Client: The target is a peptidoglycan-binding protein from Ruminococcus.

Target sequence: MAYTELQKQQHIRELQGYLHGISHIQQLPHIIPDGIYGEKTIEAIRQFQQQNHMPATGETDTATWNAVAQAYLQEVRPPVLHLALFPTGITAYTLGDTGGAVFVIQGILQAIQNNFPKIPPISNSGVFDTATQNAVKQFQSYTPLPADGVVDAATWNHLLAALDAEIRNSAGVV

Starting minibinder: SEEEELLDAIRRLYQRLIELVGKAEASPDEEKPALKRQRREVQDAIRDLSYELAEVQRRAAAQ

Backbone model:
Amino acid sequence: MAYTELQKQQHIRELQGYLHGISHIQQLPHIIPDGIYGEKTIEAIRQFQQQNHMPATGETDTATWNAVAQAYLQEVRPPVLHLALFPTGITAYTLGDTGGAVFVIQGILQAIQNNFPKIPPISNSGVFDTATQNAVKQFQSYTPLPADGVVDAATWNHLLAALDAEIRNSAGVV
Amino acid sequence: SEEEELLDAIRRLYQRLIELVGKAEASPDEEKPALKRQRREVQDAIRDLSYELAEVQRRAAAQ
Repeated sequence: MAYTELQKQQHIRELQGYLHGISHIQQLPHIIPDGIYGEKTIEAIRQFQQQNHMPATGETDTATWNAVAQAYLQEVRPPVLHLALFPTGITAYTLGDTGGAVFVIQGILQAIQNNFPKIPPISNSGVFDTATQNAVKQFQSYTPLPADGVVDAATWNHLLAALDAEIRNSAGVV
Repeated sequence: SEEEELLDAIRRLYQRLIELVGKAEASPDEEKPALKRQRREVQDAIRDLSYELAEVQRRAAAQ
């Protein structure tokens, strides 16, 4: 199977997310993670390469990718792991689904309830039941996303961002 | 399969992360730095396995 345009866009968006996260600290141009390797991305990469004593080509080779990712890990410390719950060929979890991914979704919803009081109580059963669907809809109402009760990549990324904020608040009480 | 094993490991690490969040909220202040370190270790493990998962999925798509 050839490397798809969707996979290429996802990887570009990931790189742009790293660049966005470190841009304030490293004085790089603002990057919107749009999945398009355009002029702003080229310039951000060139400036990063220059500041890190690499050939300033504006192209993202393996060495450049690793250096950007490492700078992001050291400066921003992101816990969020995009698409880690989605096996190949699966794009969403919805009513009727079961298994380990559903356990994680339910656990996140329970963990964030204090900051999202519209989320009703649910069990951590591993079964995506109507109560879970409702909880997802209520969580989505706090986001720009449609409140359809479906956990696709966008909803999953919002859930992870909410969990990450909960983690930082618990650890950052000092 | 390798993909299934990685997904299972990542899912277990997320459950552990959620448990550590709950523990930190319930714990005395003197225990919080050790819990914060454990959470960072779990987050790092999730990140590392997710890079491996992405590579496994990329190879499968190339087949």

Consultant: All structures and binding effects here are computed predictions, not experimental measurements.

Client: With the starting binder as the reference, what does R40E+A62L do?

Consultant: It is predicted to impair binding. Neither R40 nor A62, on the binder's second helix, keeps a steady hold on the target, and the variant cannot be placed reliably. The contacts don't explain the loss.

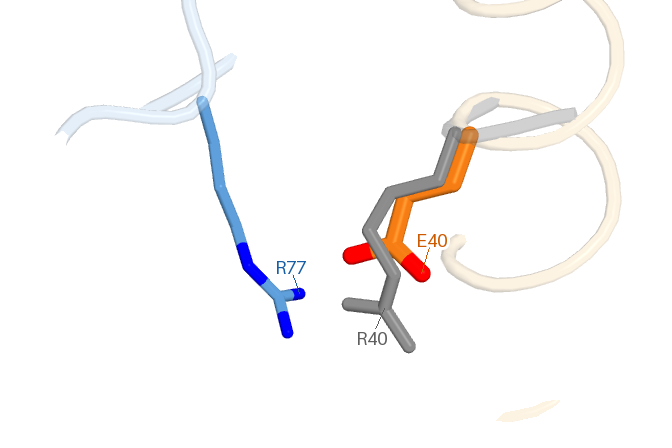
R40E overlaid on the reference pose near target R77, with the old side chain gray, the new one orange and target residues blue. Throughout, dashed lines are the polar contacts of just the one model drawn; some don't hold up in repeat predictions, and the text doesn't count them.

Client: What about R47V+Q57M, on the same helix?

Consultant: Predicted affinity is far lower. In the reference, binder R47 rests against target L73 and hydrogen-bonds to the backbone of P78, while binder Q57 bonds to the backbone of target F86. The variant's placement is uncertain, but neither valine nor methionine can donate such side-chain bonds, which may account for the drop.

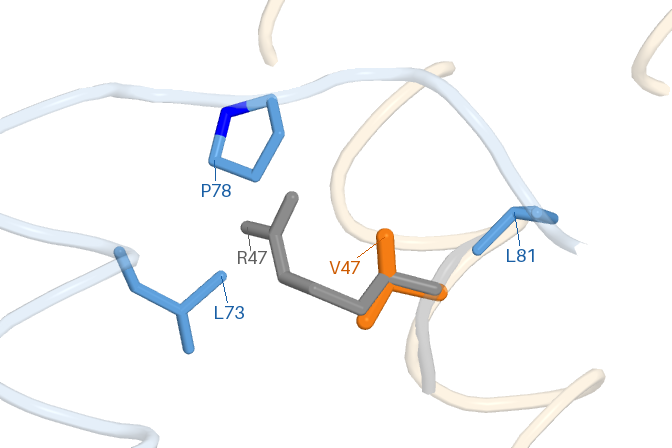
R47V overlaid on the reference pose, beside target L73, P78 and L81.

Client: How does E3I+Q15Y fare, on the first helix?

Consultant: The calculation strongly disfavors it. Binder E3 hydrogen-bonds to target loop residue T88, including its backbone, whereas binder Q15 only grazes target F103 and V104. No dependable pose emerges. Isoleucine cannot keep the polar link to the loop, though the bulky tyrosine could also contribute.

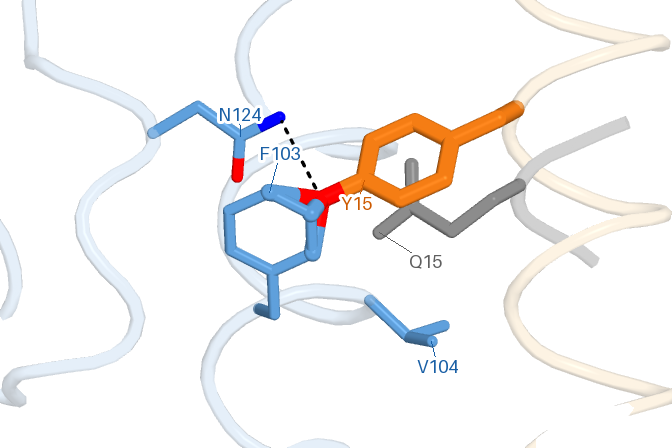
Q15Y with target F103, V104 and N124.

Client: And I46M+L53F?

Consultant: It underperforms badly in silico. On the second helix, binder I46 lies against target L81, and binder L53 has no lasting contact. Both substitutions stay hydrophobic, so shape or bulk may be the trouble, but the modelled complex is too uncertain to tell.

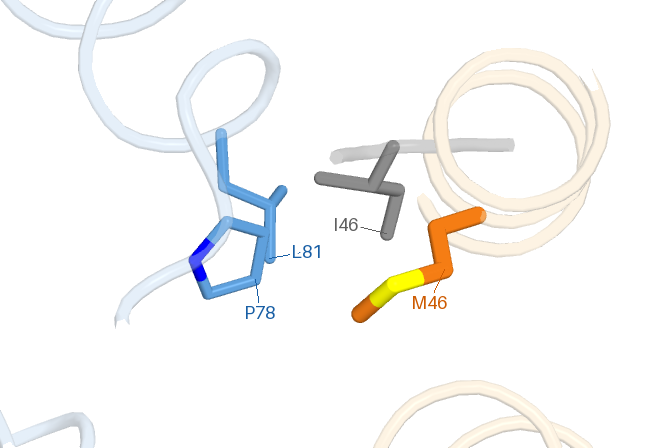
I46M with target P78 and L81.

Client: What happens with Y14L+I18Q?

Consultant: The pair is predicted to destabilize the complex greatly. From the first helix, binder Y14 nestles among target L81, V104, W156 and L160, and binder I18 covers target G107 and I108. The variant has no convincing placement. Shrinking an aromatic side chain and adding a polar amide probably suits this nonpolar surface poorly.

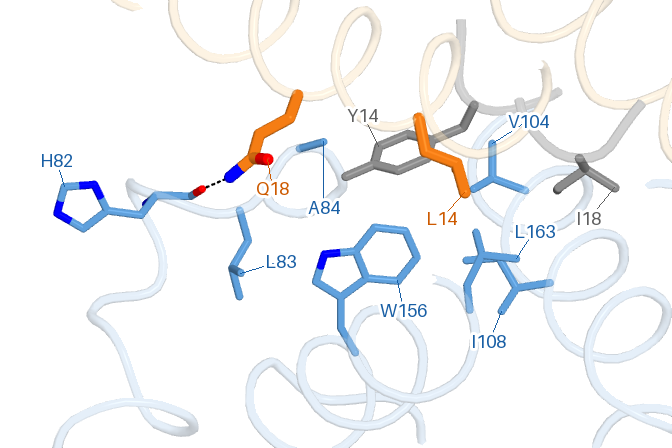
Y14L+I18Q among target residues including V104, I108, W156 and L163.

Client: What does E3S+L7M give?

Consultant: Much lower predicted affinity. Both binder positions face a target loop, E3 bonding to its T88 and L7 leaning on its L85 and P87. The new geometry is unresolved. Serine may be too short to replace glutamate, and flexible methionine may fit less snugly than leucine.

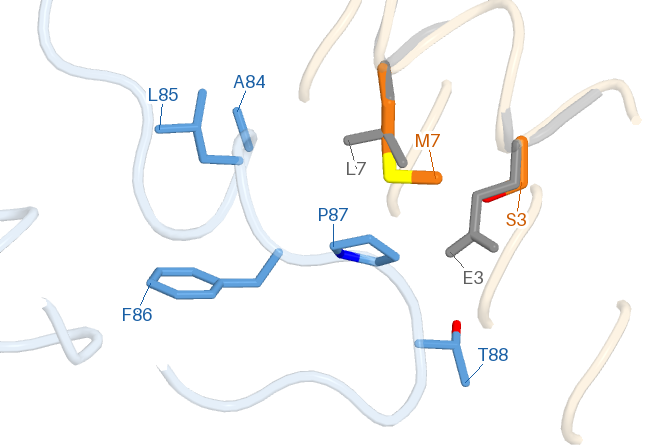
E3S+L7M overlaid on the reference pose, along target residues A84 to T88.

Client: How about L17V+A61K?

Consultant: This trial is heavily disfavored by the calculation. Binder L17, on the first helix, meets target I167, while binder A61, near the chain's end, has no regular partner. The shorter valine might fall short of I167, although there is no reliable pose to confirm it.

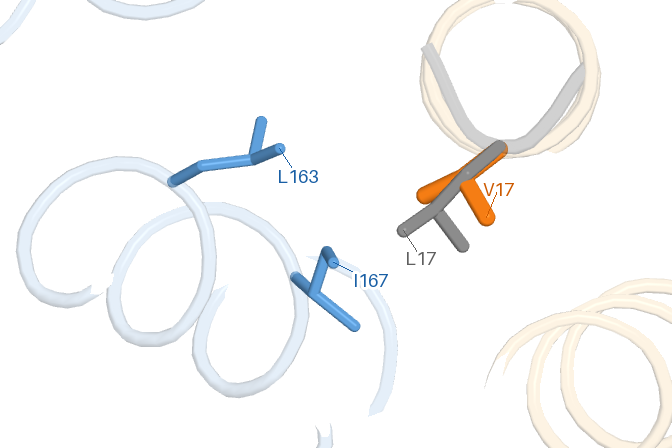
L17V overlaid on the reference pose, near target L163 and I167.

Client: And Q15H+Y51I?

Consultant: It is predicted to impair binding severely. Binder Q15 just brushes target F103 and V104, and binder Y51, on the second helix, makes no consistent contact. The variant's position is unclear, and these sparse contacts offer no explanation. The starting design remains the reference.

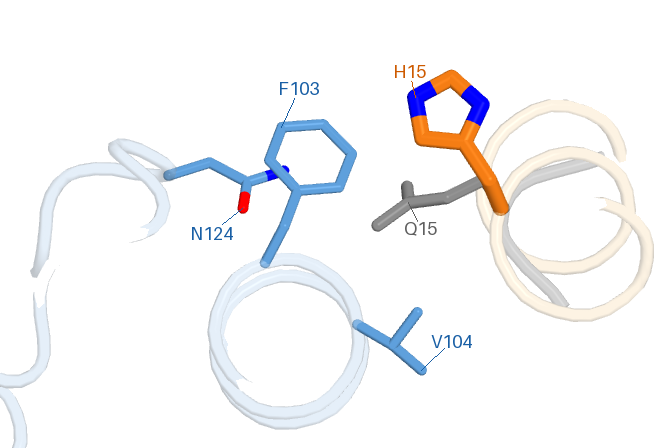
Q15H with target F103, V104 and N124.

Client: What comes of E25Q+Y51D?

Consultant: It is predicted to improve binding and becomes the reference. Binder E25, on the first helix, puts a negative charge close to target E166. Neutral Q25 instead hydrogen-bonds to E166 and to the backbone of target A111. Binder position 51 still has no steady partner. As the pose adjusts, binder L17 reaches target L163 and binder Q43 bonds to target D164. Trading repulsion for hydrogen bonds is the likely benefit, though the trial doesn't separate the substitutions.

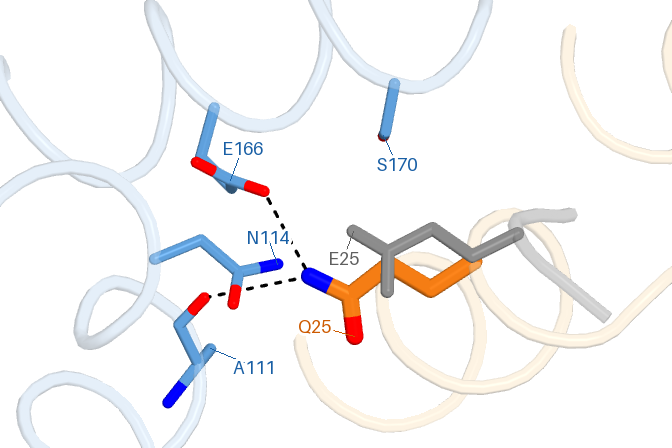
E25Q with target A111, N114, E166 and S170.

Client: From there, what does E3L+K36S do?

Consultant: Predicted affinity falls sharply. Binder E3 lies against target P87 and bonds to T88, while K36, on the binder's second helix, hardly reaches target V174. The variant cannot be positioned with confidence. Leucine lacks glutamate's hydrogen-bond acceptors, a plausible cause, but K36S is not ruled out.

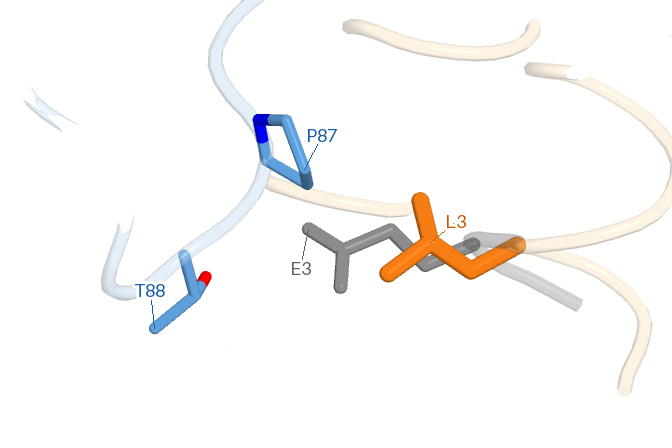
E3L with target P87 and T88.

Client: How does R11Y+A24I compare?

Consultant: It outperforms the reference in silico, and both first-helix substitutions are carried forward. Binder R11 bonds to the backbone of target L85 and presses against L85, G100 and V104. Y11 keeps that bond and lies against target G100, A101, V104 and W156, suggesting that an aromatic ring with a polar tip suits this largely nonpolar patch. Binder A24 skims target S170, whereas I24 has no steady contact here, though it may still contribute.

The pose moves, bringing binder E3 and L7 against target T88 and F86, respectively. In exchange, binder Y14 loses target W156, binder L17 loses target L163, and binder Q25 gives up its bond to target A111.

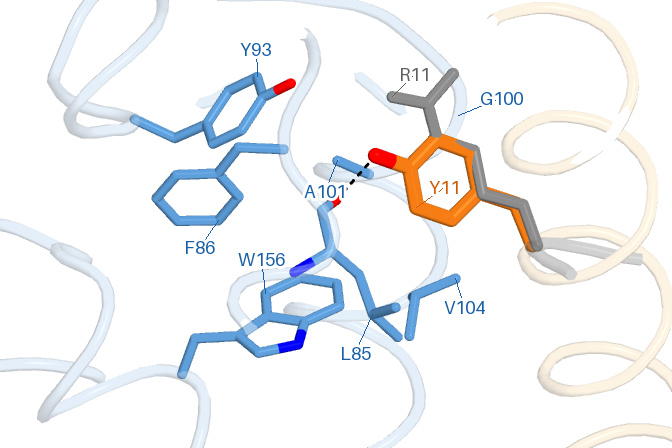
R11Y among target residues including L85, G100, A101, V104 and W156.

Client: What about E3Y+I18G?

Consultant: It is predicted to destabilize the complex substantially. Binder E3 holds the target loop at P87 and T88, and binder I18 fits against target G107, I108 and L163. No trustworthy arrangement results. Glycine removes that hydrophobic side chain and tends to weaken helices, while tyrosine may not reproduce glutamate's bonds, so either could be responsible.

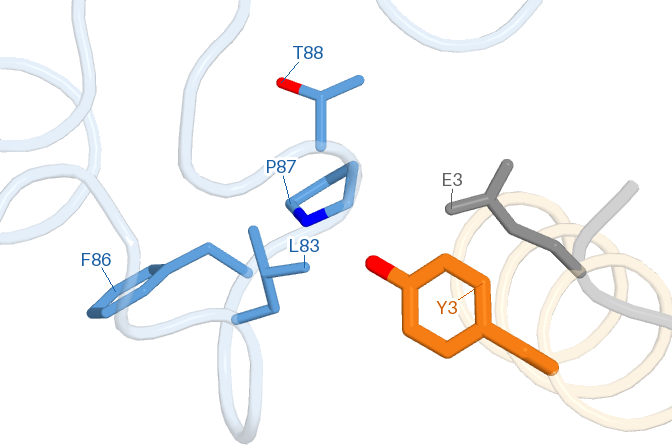
E3Y with target L83, F86, P87 and T88.

Client: And L7F+Y11G?

Consultant: The calculation disfavors it by a wide margin. Binder F7 keeps leucine's contacts with target L85 and P87 but exchanges F86 for A84. Binder G11 merely grazes target V104, losing the tyrosine's packing and hydrogen bond. In the shifted pose, binder E3 no longer lies against target P87 and T88. Bonds gained from binder Q25 to target E166 and from binder K36 to the backbone of target S170 apparently cannot compensate.

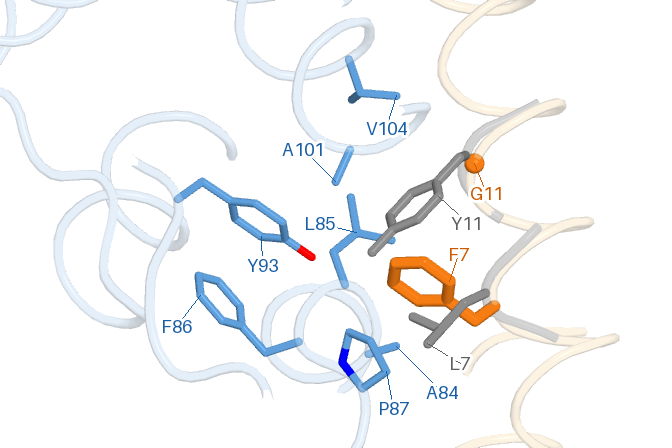
L7F+Y11G with target residues including A84, L85, F86, P87 and V104.

Client: What is the result for Y11K+I18G?

Consultant: Predicted affinity is much lower. The binder gives up the ring lying on target V104 and W156, along with the isoleucine covering target G107, I108 and L163. Its new placement is doubtful, but a charged lysine and a glycine presumably leave this hydrophobic surface poorly covered.

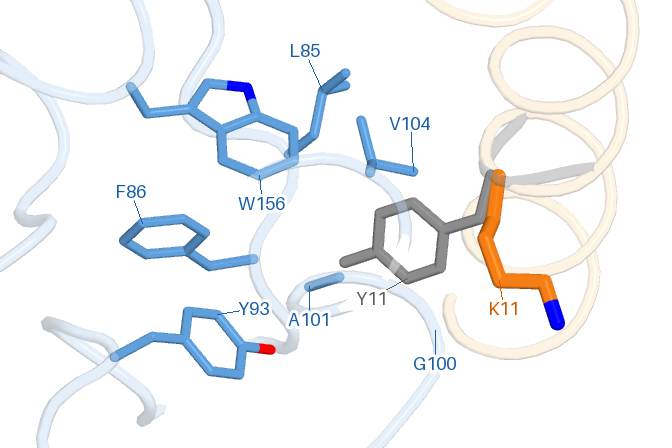
Y11K overlaid on the reference pose, near target residues including L85, V104 and W156.

Client: How does L17F+S50K do?

Consultant: It greatly underperforms the reference in silico. Binder L17 sits against target I167, and S50, on the binder's second helix, lightly touches target L85. Without a credible pose, the reasons are tentative: phenylalanine may crowd its site, and lysine would bring charge toward a nonpolar residue.

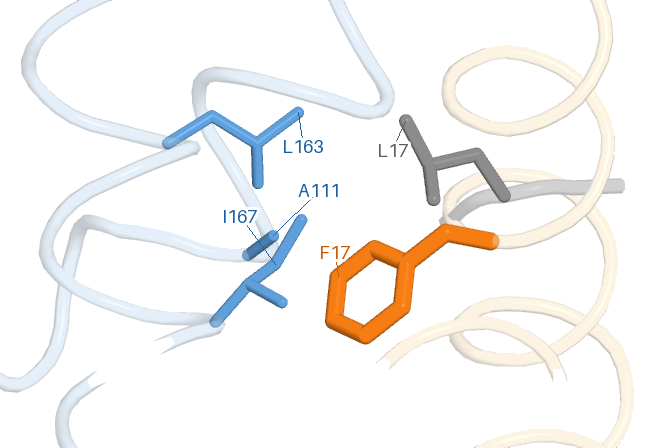
L17F with target A111, L163 and I167.

Client: What about R39A+S50I?

Consultant: It is predicted to improve binding greatly and becomes the reference. Binder I50 rests on target L85, which serine scarcely reaches. Also on the second helix, binder A39 keeps the arginine's contact with target I167 but loses its hydrogen bond to S170.

The binder resettles, with its L17 and V21 gaining target L163 and its I18 gaining target V104. Meanwhile binder L7 leaves target L85 and F86, and binder Y11 leaves target W156. A better hydrophobic fit overall may explain the gain, but neither substitution can be credited alone.

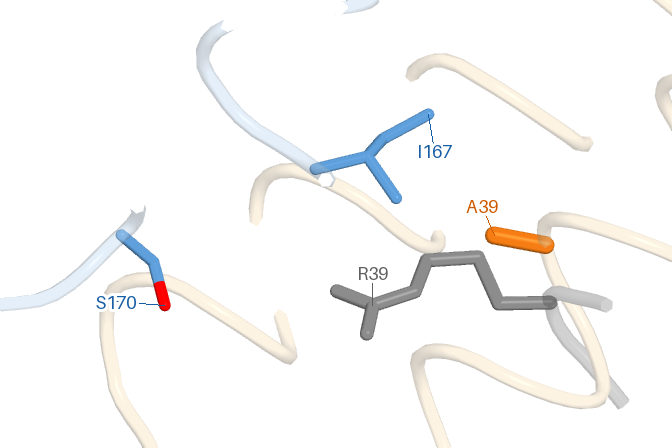
R39A with target I167 and S170.

Client: And K32M+I50K?

Consultant: This pair is disfavored by the calculation. On the second helix, binder M32 settles against target S170, which lysine only brushes. Binder K50, however, loses the isoleucine's packing with target L85 and makes just glancing contact with H82 and L160. Both trials with lysine at position 50 fit a preference for a nonpolar side chain there.

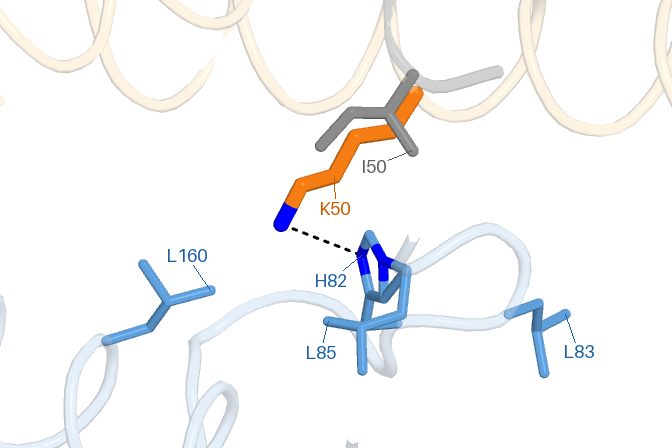
I50K with target H82, L83, L85 and L160.

Client: What does Q15G+I18W do?

Consultant: Predicted affinity is lower. Binder G15 loses glutamine's faint contact with target F103 and V104. Binder W18 keeps target V104 and G107 and adds F103, but loses I108 and L163. Elsewhere, binder V21 gains target A111 and binder Q43 gains target I167. The large ring may fit less well than isoleucine, or glycine may loosen the helix.

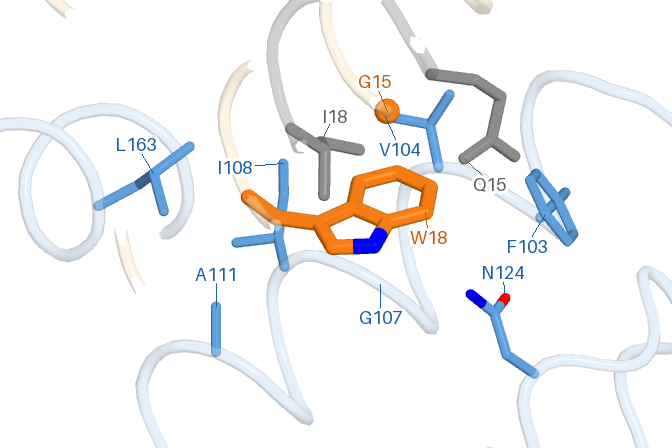
Q15G+I18W with target residues including F103, V104, G107, I108 and L163.

Client: How about E3Y+Q43M?

Consultant: It is predicted to destabilize the complex severely. Binder Y3 still touches target P87 but loses glutamate's bonds to T88. Binder M43 gives up glutamine's bond to target D164 and only skims D164 and I167. Binder Y11 and Q57 also lose their bonds to the target backbone at L85 and F86. The loss of polar anchors on both helices probably underlies the result.

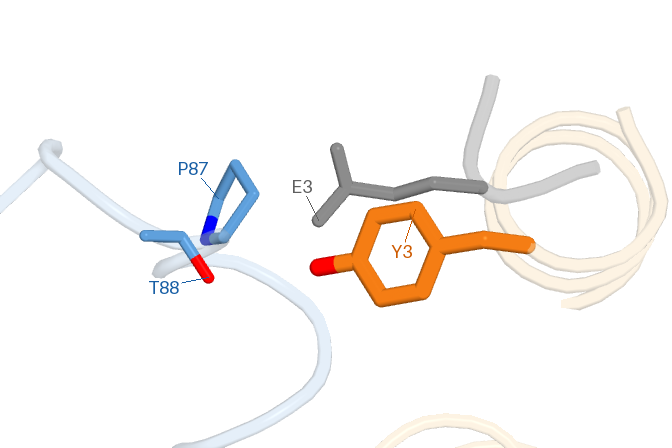
E3Y with target P87 and T88.

Client: Which design comes out best overall?

Consultant: The one carrying R11Y+A24I+E25Q+R39A+S50I+Y51D. Its predicted affinity is far higher than the starting design's, and its interface is modelled with confidence.

Its sequence: SEEEELLDAIYRLYQRLIELVGKIQASPDEEKPALKRQAREVQDAIRDLIDELAEVQRRAAAQ

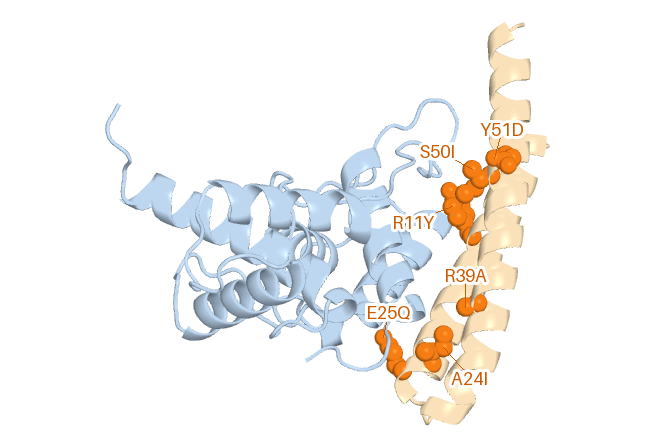
The whole final complex, with the target pale blue, the binder pale orange and side chains that differ from the start as orange spheres.

Client: So what does this target want from a binder?

Consultant: Substitutions come in pairs throughout, so preferences at single positions are inferences. The predictions favor a hydrophobic face on the binder's first helix. Aromatic Y11 and Y14 cover the region around target V104, and aliphatic L17, I18, V21 and I24 together cover target I108, L163 and I167. On the second helix, they favor a small A39 by target I167 together with a nonpolar I50 on target L85.

Around that core, they favor hydrogen-bonding side chains: binder E3 to target T88, binder Y11 and Q57 to the target backbone at L85 and F86, and the binder's neutral Q25 and Q43 to the target's acidic E166 and D164.

On the binder, the predictions argue against replacing E3, a negative charge at 25, lysine at 11 or 50, glycine at 11 or 18, and marked changes in size or polarity at 14, 17 and 18. They also disfavor the variants that swap the glutamine at 43 or 57 for methionine.